Biochemist: The target is a DUF2244 domain-containing protein from unclassified Gammaproteobacteria.

Target sequence: MNAAAKHMFYSSKPRVIHMALNIALAPGLLYFLGVWAWPPILPHFIVFAITGLMALHYTRQRWTMPRLVLDETGLHCGNFYPLENIYKAEGTIRSVKLTVLKDGKVKEKIISLGWASAEDCRTIMQLLSERFQREVPKTP

Starting minibinder: SLFDKLVVIFYEAFKDLTKEVKRRFEERAEELSDEEKKIYKIALKQMRDIEDDLKDFVEFQKQRKRFRKIRN

Backbone model:
Amino acid sequence: MNAAAKHMFYSSKPRVIHMALNIALAPGLLYFLGVWAWPPILPHFIVFAITGLMALHYTRQRWTMPRLVLDETGLHCGNFYPLENIYKAEGTIRSVKLTVLKDGKVKEKIISLGWASAEDCRTIMQLLSERFQREVPKTP
Amino acid sequence: SLFDKLVVIFYEAFKDLTKEVKRRFEERAEELSDEEKKIYKIALKQMRDIEDDLKDFVEFQKQRKRFRKIRN
């Protein structure tokens, strides 16, 4: 496809909020388990302030940065896979198996989509499987 | 950045705490009431969820600069 369409996918907002709450409330779990003395000496409200700021930092980054991008140069997801190196993509249960050329060898890589909404997960799997359907070379 | 380093430190500390809480539960499981066991299992599940969240965030921070370039 010669269209310079850029496909960008972000973490689902409910998932991000849930994980941010987990981060912010971690000291409460430690207090409940009687391990609050780790790290010792800090007042409880200071520890919660720190984890609250970490949760805000986490949320800001997840809301402003995409987790998967497909553009004219290739697929950006945790690693970068140039378009010419991607042979095939197969959807699985909330993941995508890529058959790629890396270091002169054909390898399979699994990309987790657990961070995406169900709709985005289906869209990503459909997009990648339709885009990458080249026959995999069988010789070294 | 300082926040990136703090997250890594916090994640590593939380991993160690999760192991210690699990060890304590296993040592004392026979002494605990049914209610205490239920509370402990809920806490361990939440600690694992938090540990997984922190691990994912640490990995994301390694990718952040690349995704920032792409966004522009």

Structural biologist: All structures here are predicted, and every statement about binding comes from computed assessments of their interfaces rather than from measurement.

Biochemist: What happens with F60A+F67M+I70L, in the binder's second helix?

Structural biologist: Predicted affinity decreases. In the starting design, F60 rests on target M65, F67 on target P66, R67, V69, H76 and C77, and I70 on target V69 and H76. Removing both rings may cost too much packing, but the variant has no reliable pose to confirm that.

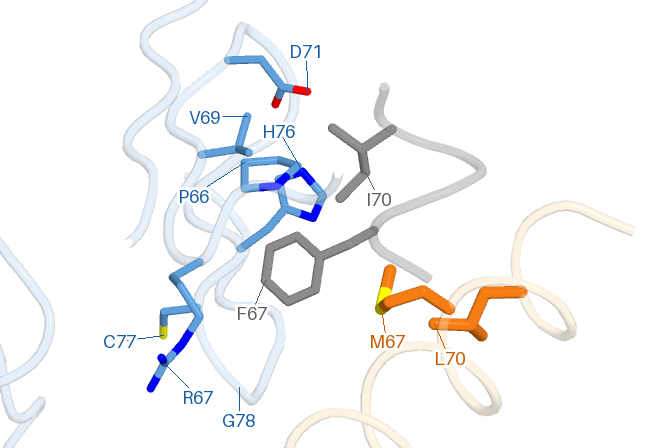
F67M+I70L overlaid on the earlier pose near target P66, V69 and H76, with old side chains gray, new ones orange and target residues blue. Only one of the repeated predictions is pictured each time, with dashes for its possible hydrogen bonds; the description keeps to bonds found in a majority of the models.

Biochemist: And Q46W+F57M+Q61L, in the same helix?

Structural biologist: Predicted affinity is about unchanged. W46 packs on target L29, which the glutamine only grazed. M57 keeps target Y58 but loses the ring's contacts with target H57 and Q61, and L61 makes no lasting contact. Gain and loss may cancel, and the starting design remains the running best.

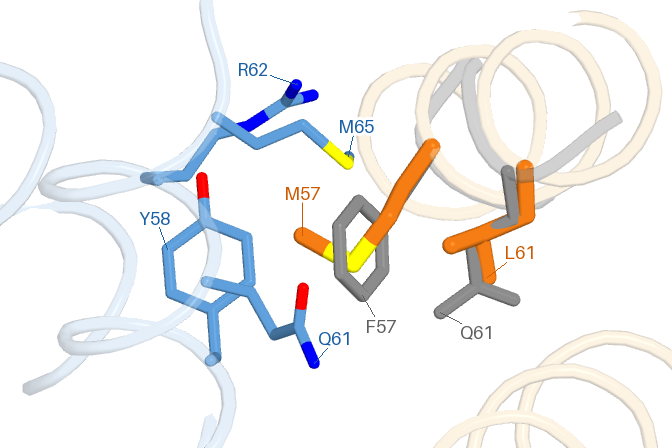
F57M+Q61L near target Y58, Q61 and R62, with the old binder overlaid on the new pose.

Biochemist: How does I50L+F60P+R66I fare?

Structural biologist: It is predicted to bind more weakly, with no dependable pose. Binder I50 lay against target N22 and F60 against target M65, while R66 only brushed the surface. Proline lacks a backbone amide hydrogen and could disrupt the second helix, though its effect isn't isolated.

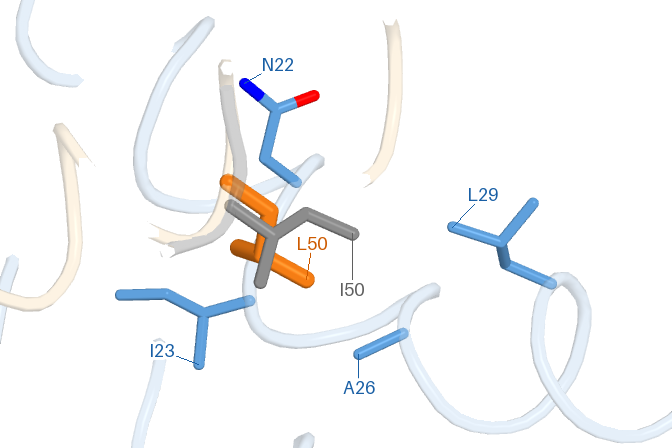
I50L overlaid on the earlier pose, beside target N22, I23, A26 and L29.

Biochemist: What about I39L+R64L+I70V?

Structural biologist: That is computed to be unfavorable, and its placement is uncertain. I39 had no stable target contact. Leucine cannot reproduce the hydrogen bond from R64 to target Q61, and valine offers less surface than I70 did to target V69 and H76. Either could matter.

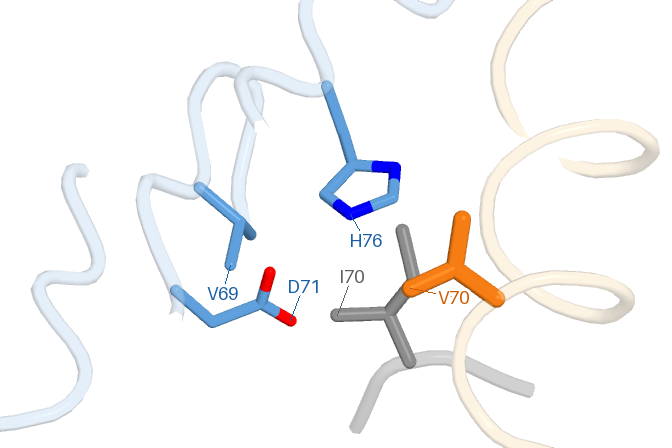
I70V beside target V69, D71 and H76.

Biochemist: E20W+R24S+F67R involves both helices. What is the result?

Structural biologist: Weaker binding is predicted, again without a trustworthy pose. In the first helix, E20 and R24 had little or no target contact. The swap at 67 puts a positive charge where a ring packed on target P66, V69 and R67, plausibly a poor match for nonpolar neighbors and another arginine.

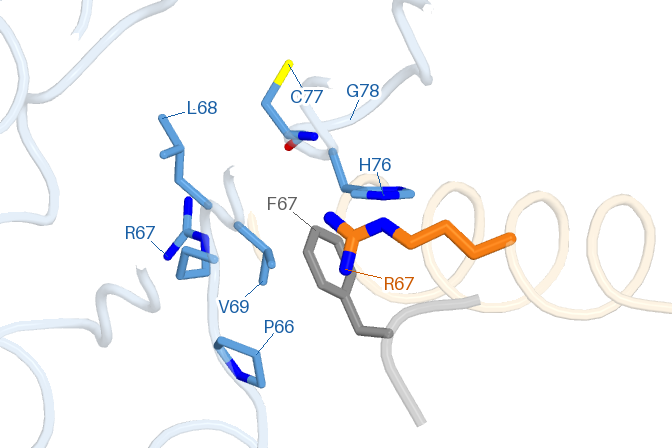
F67R overlaid on the earlier pose, near target P66, R67, V69 and H76.

Biochemist: And F14D+Q63I?

Structural biologist: Predicted affinity falls, and the binder cannot be placed with confidence. F14, in the first helix, grazed target A26, and Q63, in the second, packed on target G78. Aspartate may sit badly by that nonpolar spot or destabilize the binder, but the old contacts settle little.

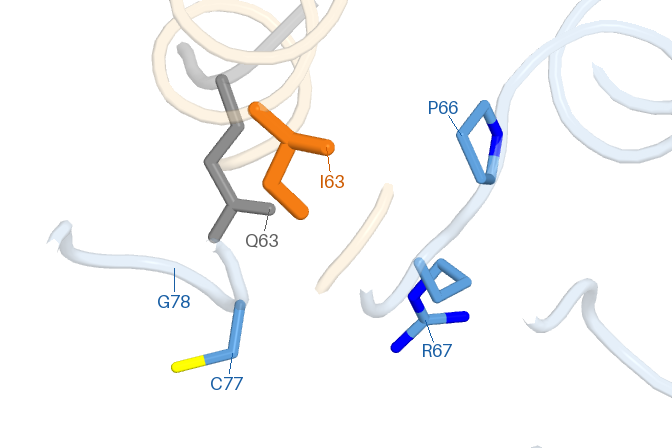
Q63I overlaid on the earlier pose, near target R67, C77 and G78.

Biochemist: What does T18S+E20S+D53S do?

Structural biologist: It is predicted to bind more tightly and becomes the running best. Positions 18 and 20 make no stable target contact before or after. In the second helix, D53 touched target M19; S53 keeps that and also packs against and hydrogen-bonds to target N22. Binder F3, F10 and F14 gain packing on target M54, P27 and A26, respectively, while F57 loses target Q61. A small, neutral hydroxyl may let the helices settle closer, though all three swaps share the result.

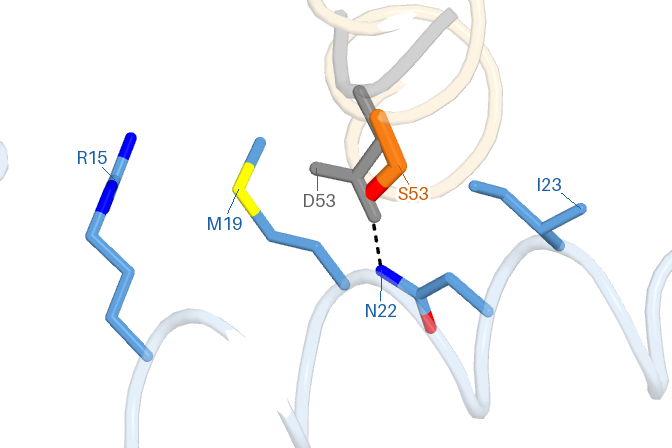
D53S beside target R15, M19, N22 and I23.

Biochemist: On that background, what about F67M+I70L?

Structural biologist: Predicted affinity increases, so both swaps carry forward. In the serine-bearing design, F67 touched target P66 and R67, and I70 only target H76. Now M67 lies on target P66 and H76, while L70 packs on target V69 and H76 and makes a backbone hydrogen bond to target K6. Flexible methionine may help leucine seat itself. The pair's earlier appearance included F60A and lacked the serines, so context seems to matter.

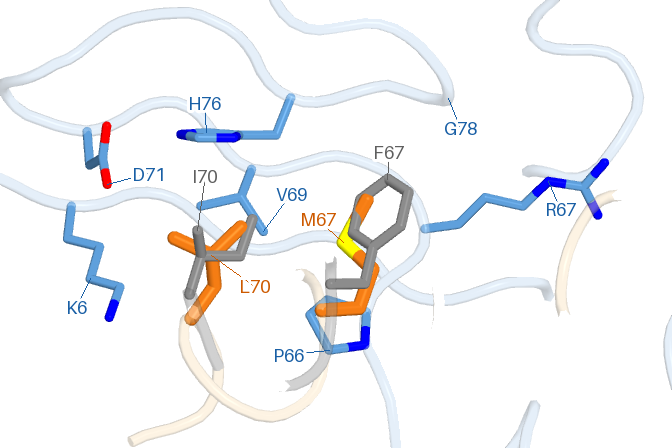
F67M+I70L among target K6, P66, V69 and H76.

Biochemist: How does V7T+L17I+R64M compare?

Structural biologist: Much weaker binding is predicted. In the first helix, T7 still touches target M54, and I17 adds target V35 to its contact with L30. M64 keeps target M65 but loses target Q61. Further along, M67 leaves target P66, and L70 loses target V69 and the K6 hydrogen bond. A loosened helix end may contribute, with no single swap clearly responsible.

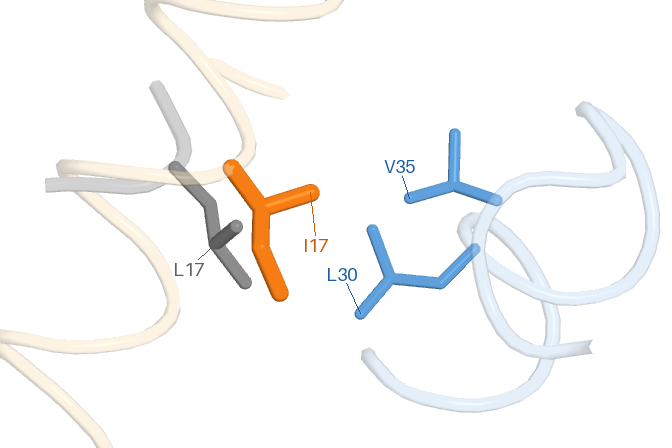
L17I beside target L30 and V35.

Biochemist: And V21I+Q46K+M47L?

Structural biologist: This is computed to be favorable, giving a new running best. I21, in the first helix, reaches target L33 as well as V35, which valine already touched. In the second, K46 keeps the packing on target L29 and adds a hydrogen bond to target N22, while L47 retains methionine's contacts with target L29 and L33. Lysine probably suits this border, with a nonpolar stem for leucine and an amino tip for asparagine.

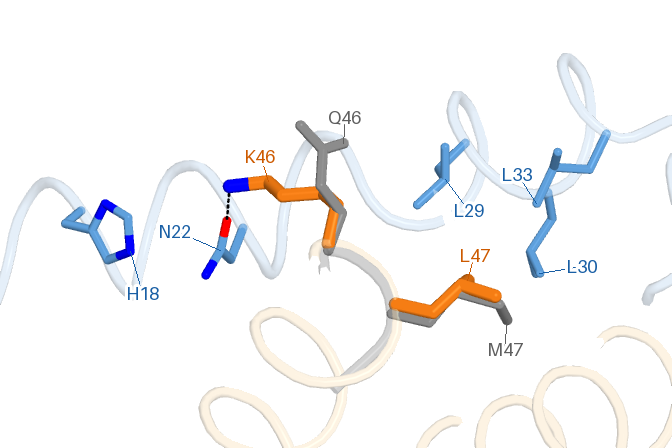
M47L+Q46K near target N22, L29 and L33.

Biochemist: What comes of L47Y+Q63N+M67V?

Structural biologist: Predicted affinity drops sharply. Y47 adds target L30 to L29 and L33, but binder I21 loses target L33, perhaps crowded by the ring. The shorter N63 scarcely reaches target G78, and V67 keeps target P66 while trading H76 for M65. Reach may matter at both shortened positions.

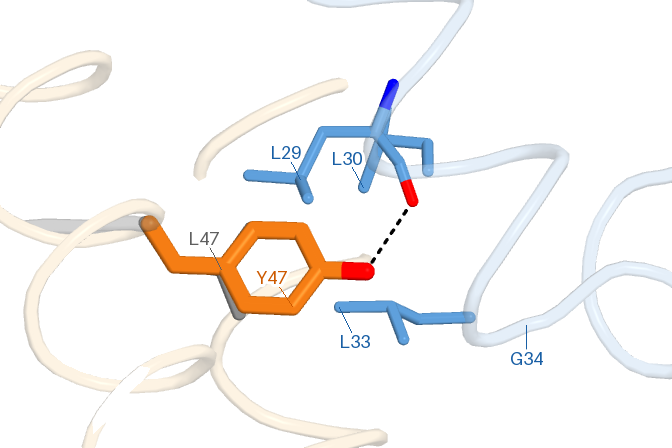
L47Y beside target L29, L30 and L33.

Biochemist: What about F57M+R68E?

Structural biologist: It is predicted to bind far more weakly. M57 keeps target I23, M54 and Y58 but loses target H57, which the ring touched. E68 gives up arginine's packing on target M65, and binder L70 loses target K6, V69 and H76. The end of the second helix appears to disengage.

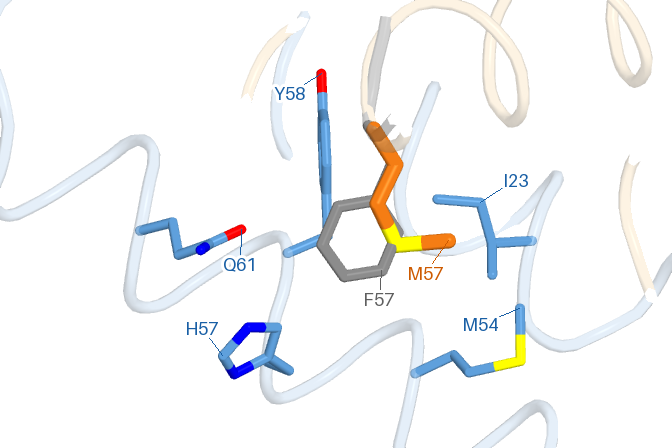
F57M among target I23, M54, H57 and Y58.

Biochemist: And F10H+S53Y+L70F?

Structural biologist: That is computed to be strongly unfavorable, with no reliable pose. Histidine brings polarity where F10 packed on target A26, P27, W38, T51 and M54. Tyrosine adds bulk where S53 fitted against target M19 and N22, as does phenylalanine where L70 met target V69 and H76. Any of these could disturb the fit.

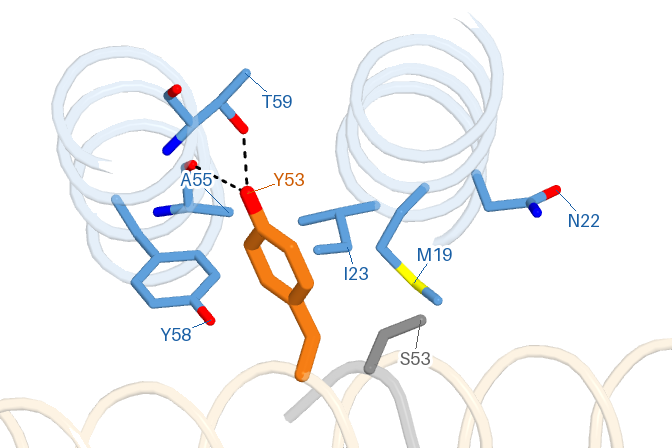
S53Y near target M19, N22, I23 and Y58.

Biochemist: How about L32Y+F60A+R68E?

Structural biologist: Predicted affinity holds roughly level, so the running best stays. Binder position 32, in the loop, has no stable contact either way. A60 largely gives up the ring's packing on target Q61, R62 and M65, and E68 leaves M65. Contacts with target G78, H76 and K6 also go, but binder D56 and Q63 gain hydrogen bonds to target R62, and D56 packs on target Y58. These may compensate, so neither F60 nor R68 looks indispensable.

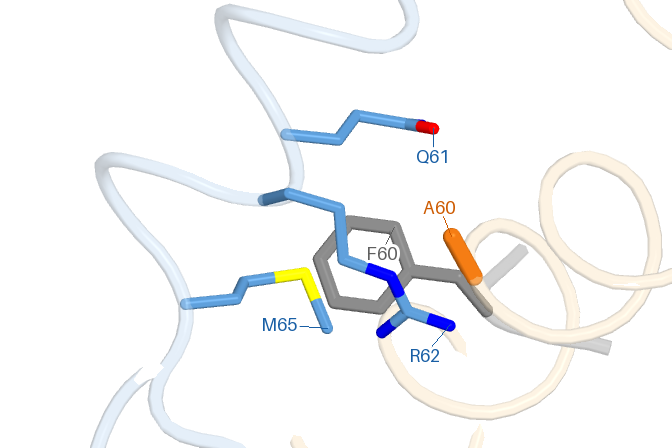
F60A beside target Q61, R62 and M65.

Biochemist: What does L47E+R68Y+L70M give?

Structural biologist: A large decrease in predicted affinity. E47 keeps target L29 but loses L33, and a carboxylate probably suits those leucines poorly. Y68 leaves target M65, and M70 moves from target K6, V69 and H76 to F80. Binder R71 also loses its hydrogen bond to the backbone of target T64, suggesting a displaced helix end.

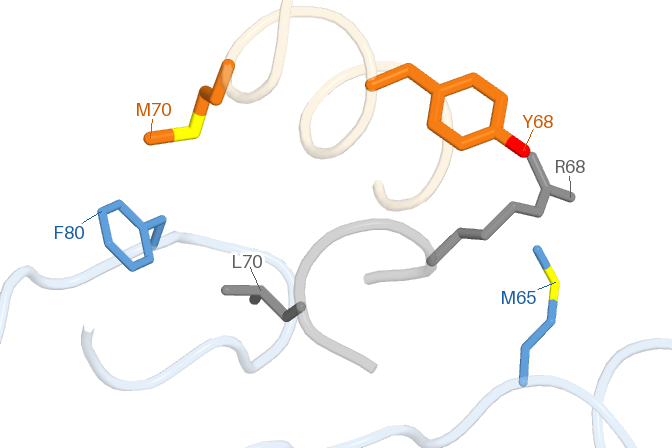
L70M+R68Y near target M65 and F80, with the old binder overlaid on the new pose.

Biochemist: And L6V+A43L+D56E?

Structural biologist: Weaker binding is predicted. Binder position 6 only skims the target either way. A43 packed on target L33, whereas the larger leucine merely brushes that area, perhaps fitting less well. E56 preserves aspartate's salt bridges to target R62 and R67 and its hydrogen bond to target Y58, so those contacts don't explain the decline.

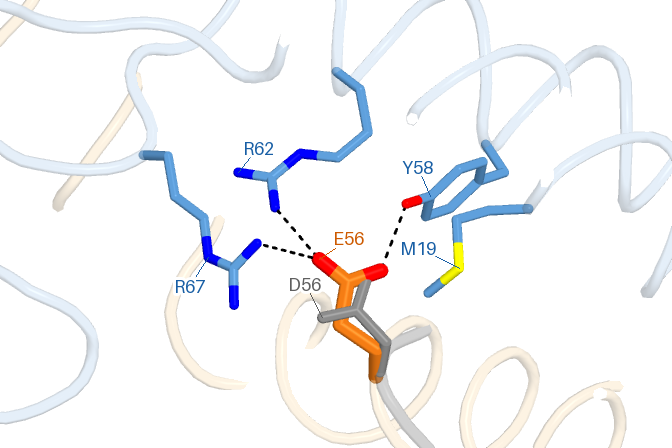
D56E among target M19, Y58, R62 and R67.

Biochemist: What happens with F57M+Q61A?

Structural biologist: Predicted affinity decreases steeply. Binder position 61 has no stable contact before or after, while M57 again loses target H57. Binder R64 leaves target M65, and L70 loses target K6 and V69. This points toward the ring at 57 mattering here, although F57M always comes with other swaps and was part of a neutral variant of the starting design.

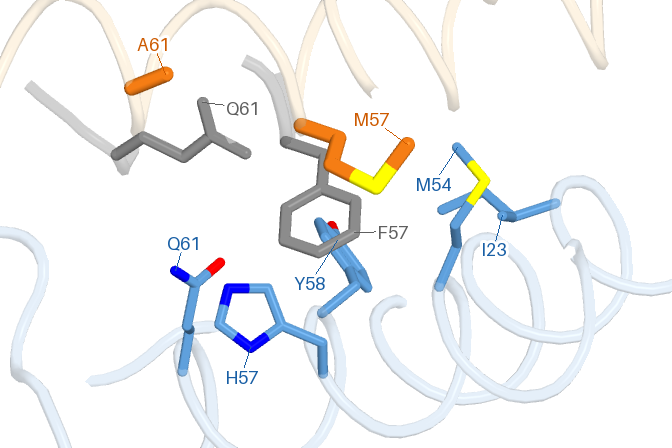
F57M+Q61A near target M54, H57, Y58 and Q61.

Biochemist: And I9V+L17Y+D56E?

Structural biologist: It is computed to be unfavorable. V9 loses isoleucine's contact with target W38, and Y17 keeps target L30 but loses V35 and W38. Binder F3 also leaves target M54, while E56 retains the salt bridges. Poorer first-helix packing may outweigh new contacts with target P66 and C77, though glutamate could contribute too.

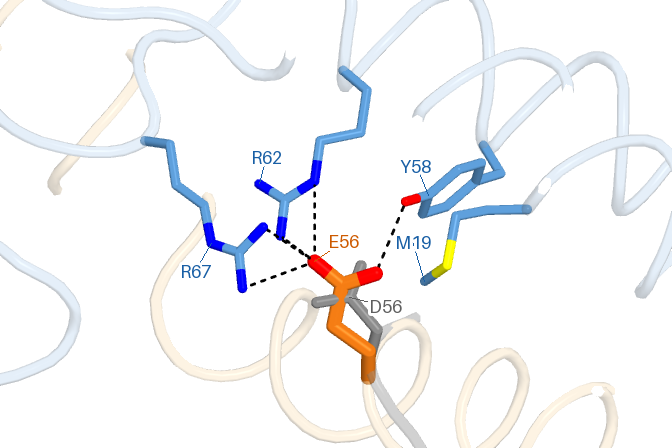
D56E beside target M19, Y58, R62 and R67.

Biochemist: Which design is best overall?

Structural biologist: The one carrying T18S+E20S+V21I+Q46K+M47L+D53S+F67M+I70L. It is predicted to bind much more tightly than the start, with a confidently modelled interface.

Final sequence: SLFDKLVVIFYEAFKDLSKSIKRRFEERAEELSDEEKKIYKIALKKLRDIEDSLKDFVEFQKQRKRMRKLRN

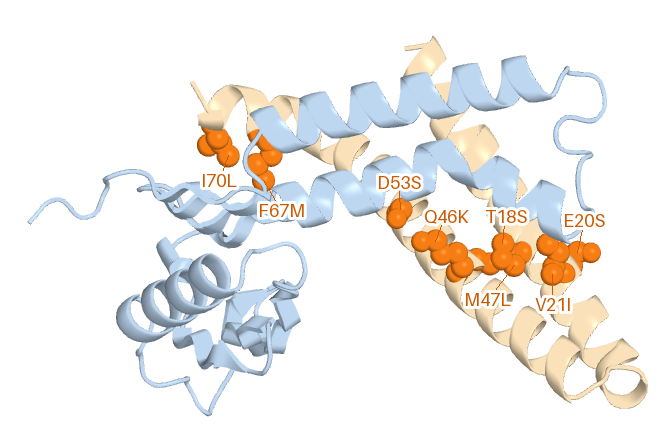
The whole final complex, with the target pale blue, the binder pale orange and side chains that differ from the start as orange spheres.

Biochemist: So what does this target want from a binder?

Structural biologist: The predictions favor broad nonpolar packing from both helices. Binder F3, F10 and F57 surround target M54, while I9, L17, I21, A43 and L47 cover the patch formed by target L29, L30, L33, V35 and W38. They also favor hydrogen-bonding side chains near target N22, as in binder K46, D49 and the small S53, and an acid at 56, preferably aspartate, facing target R62 and R67. At the end of the second helix, the flexible M67 and aliphatic L70 suit target P66, V69 and H76.

Variants fare worse in the predictions when they put charge at 14, 47 or 67, bulk at 43 or 53, tyrosine at 17 or 47, or proline at 60, or when they lose R64 or replace F57 in the final design. Since the swaps all come in groups, these are preferences inferred from combinations rather than rules for single residues.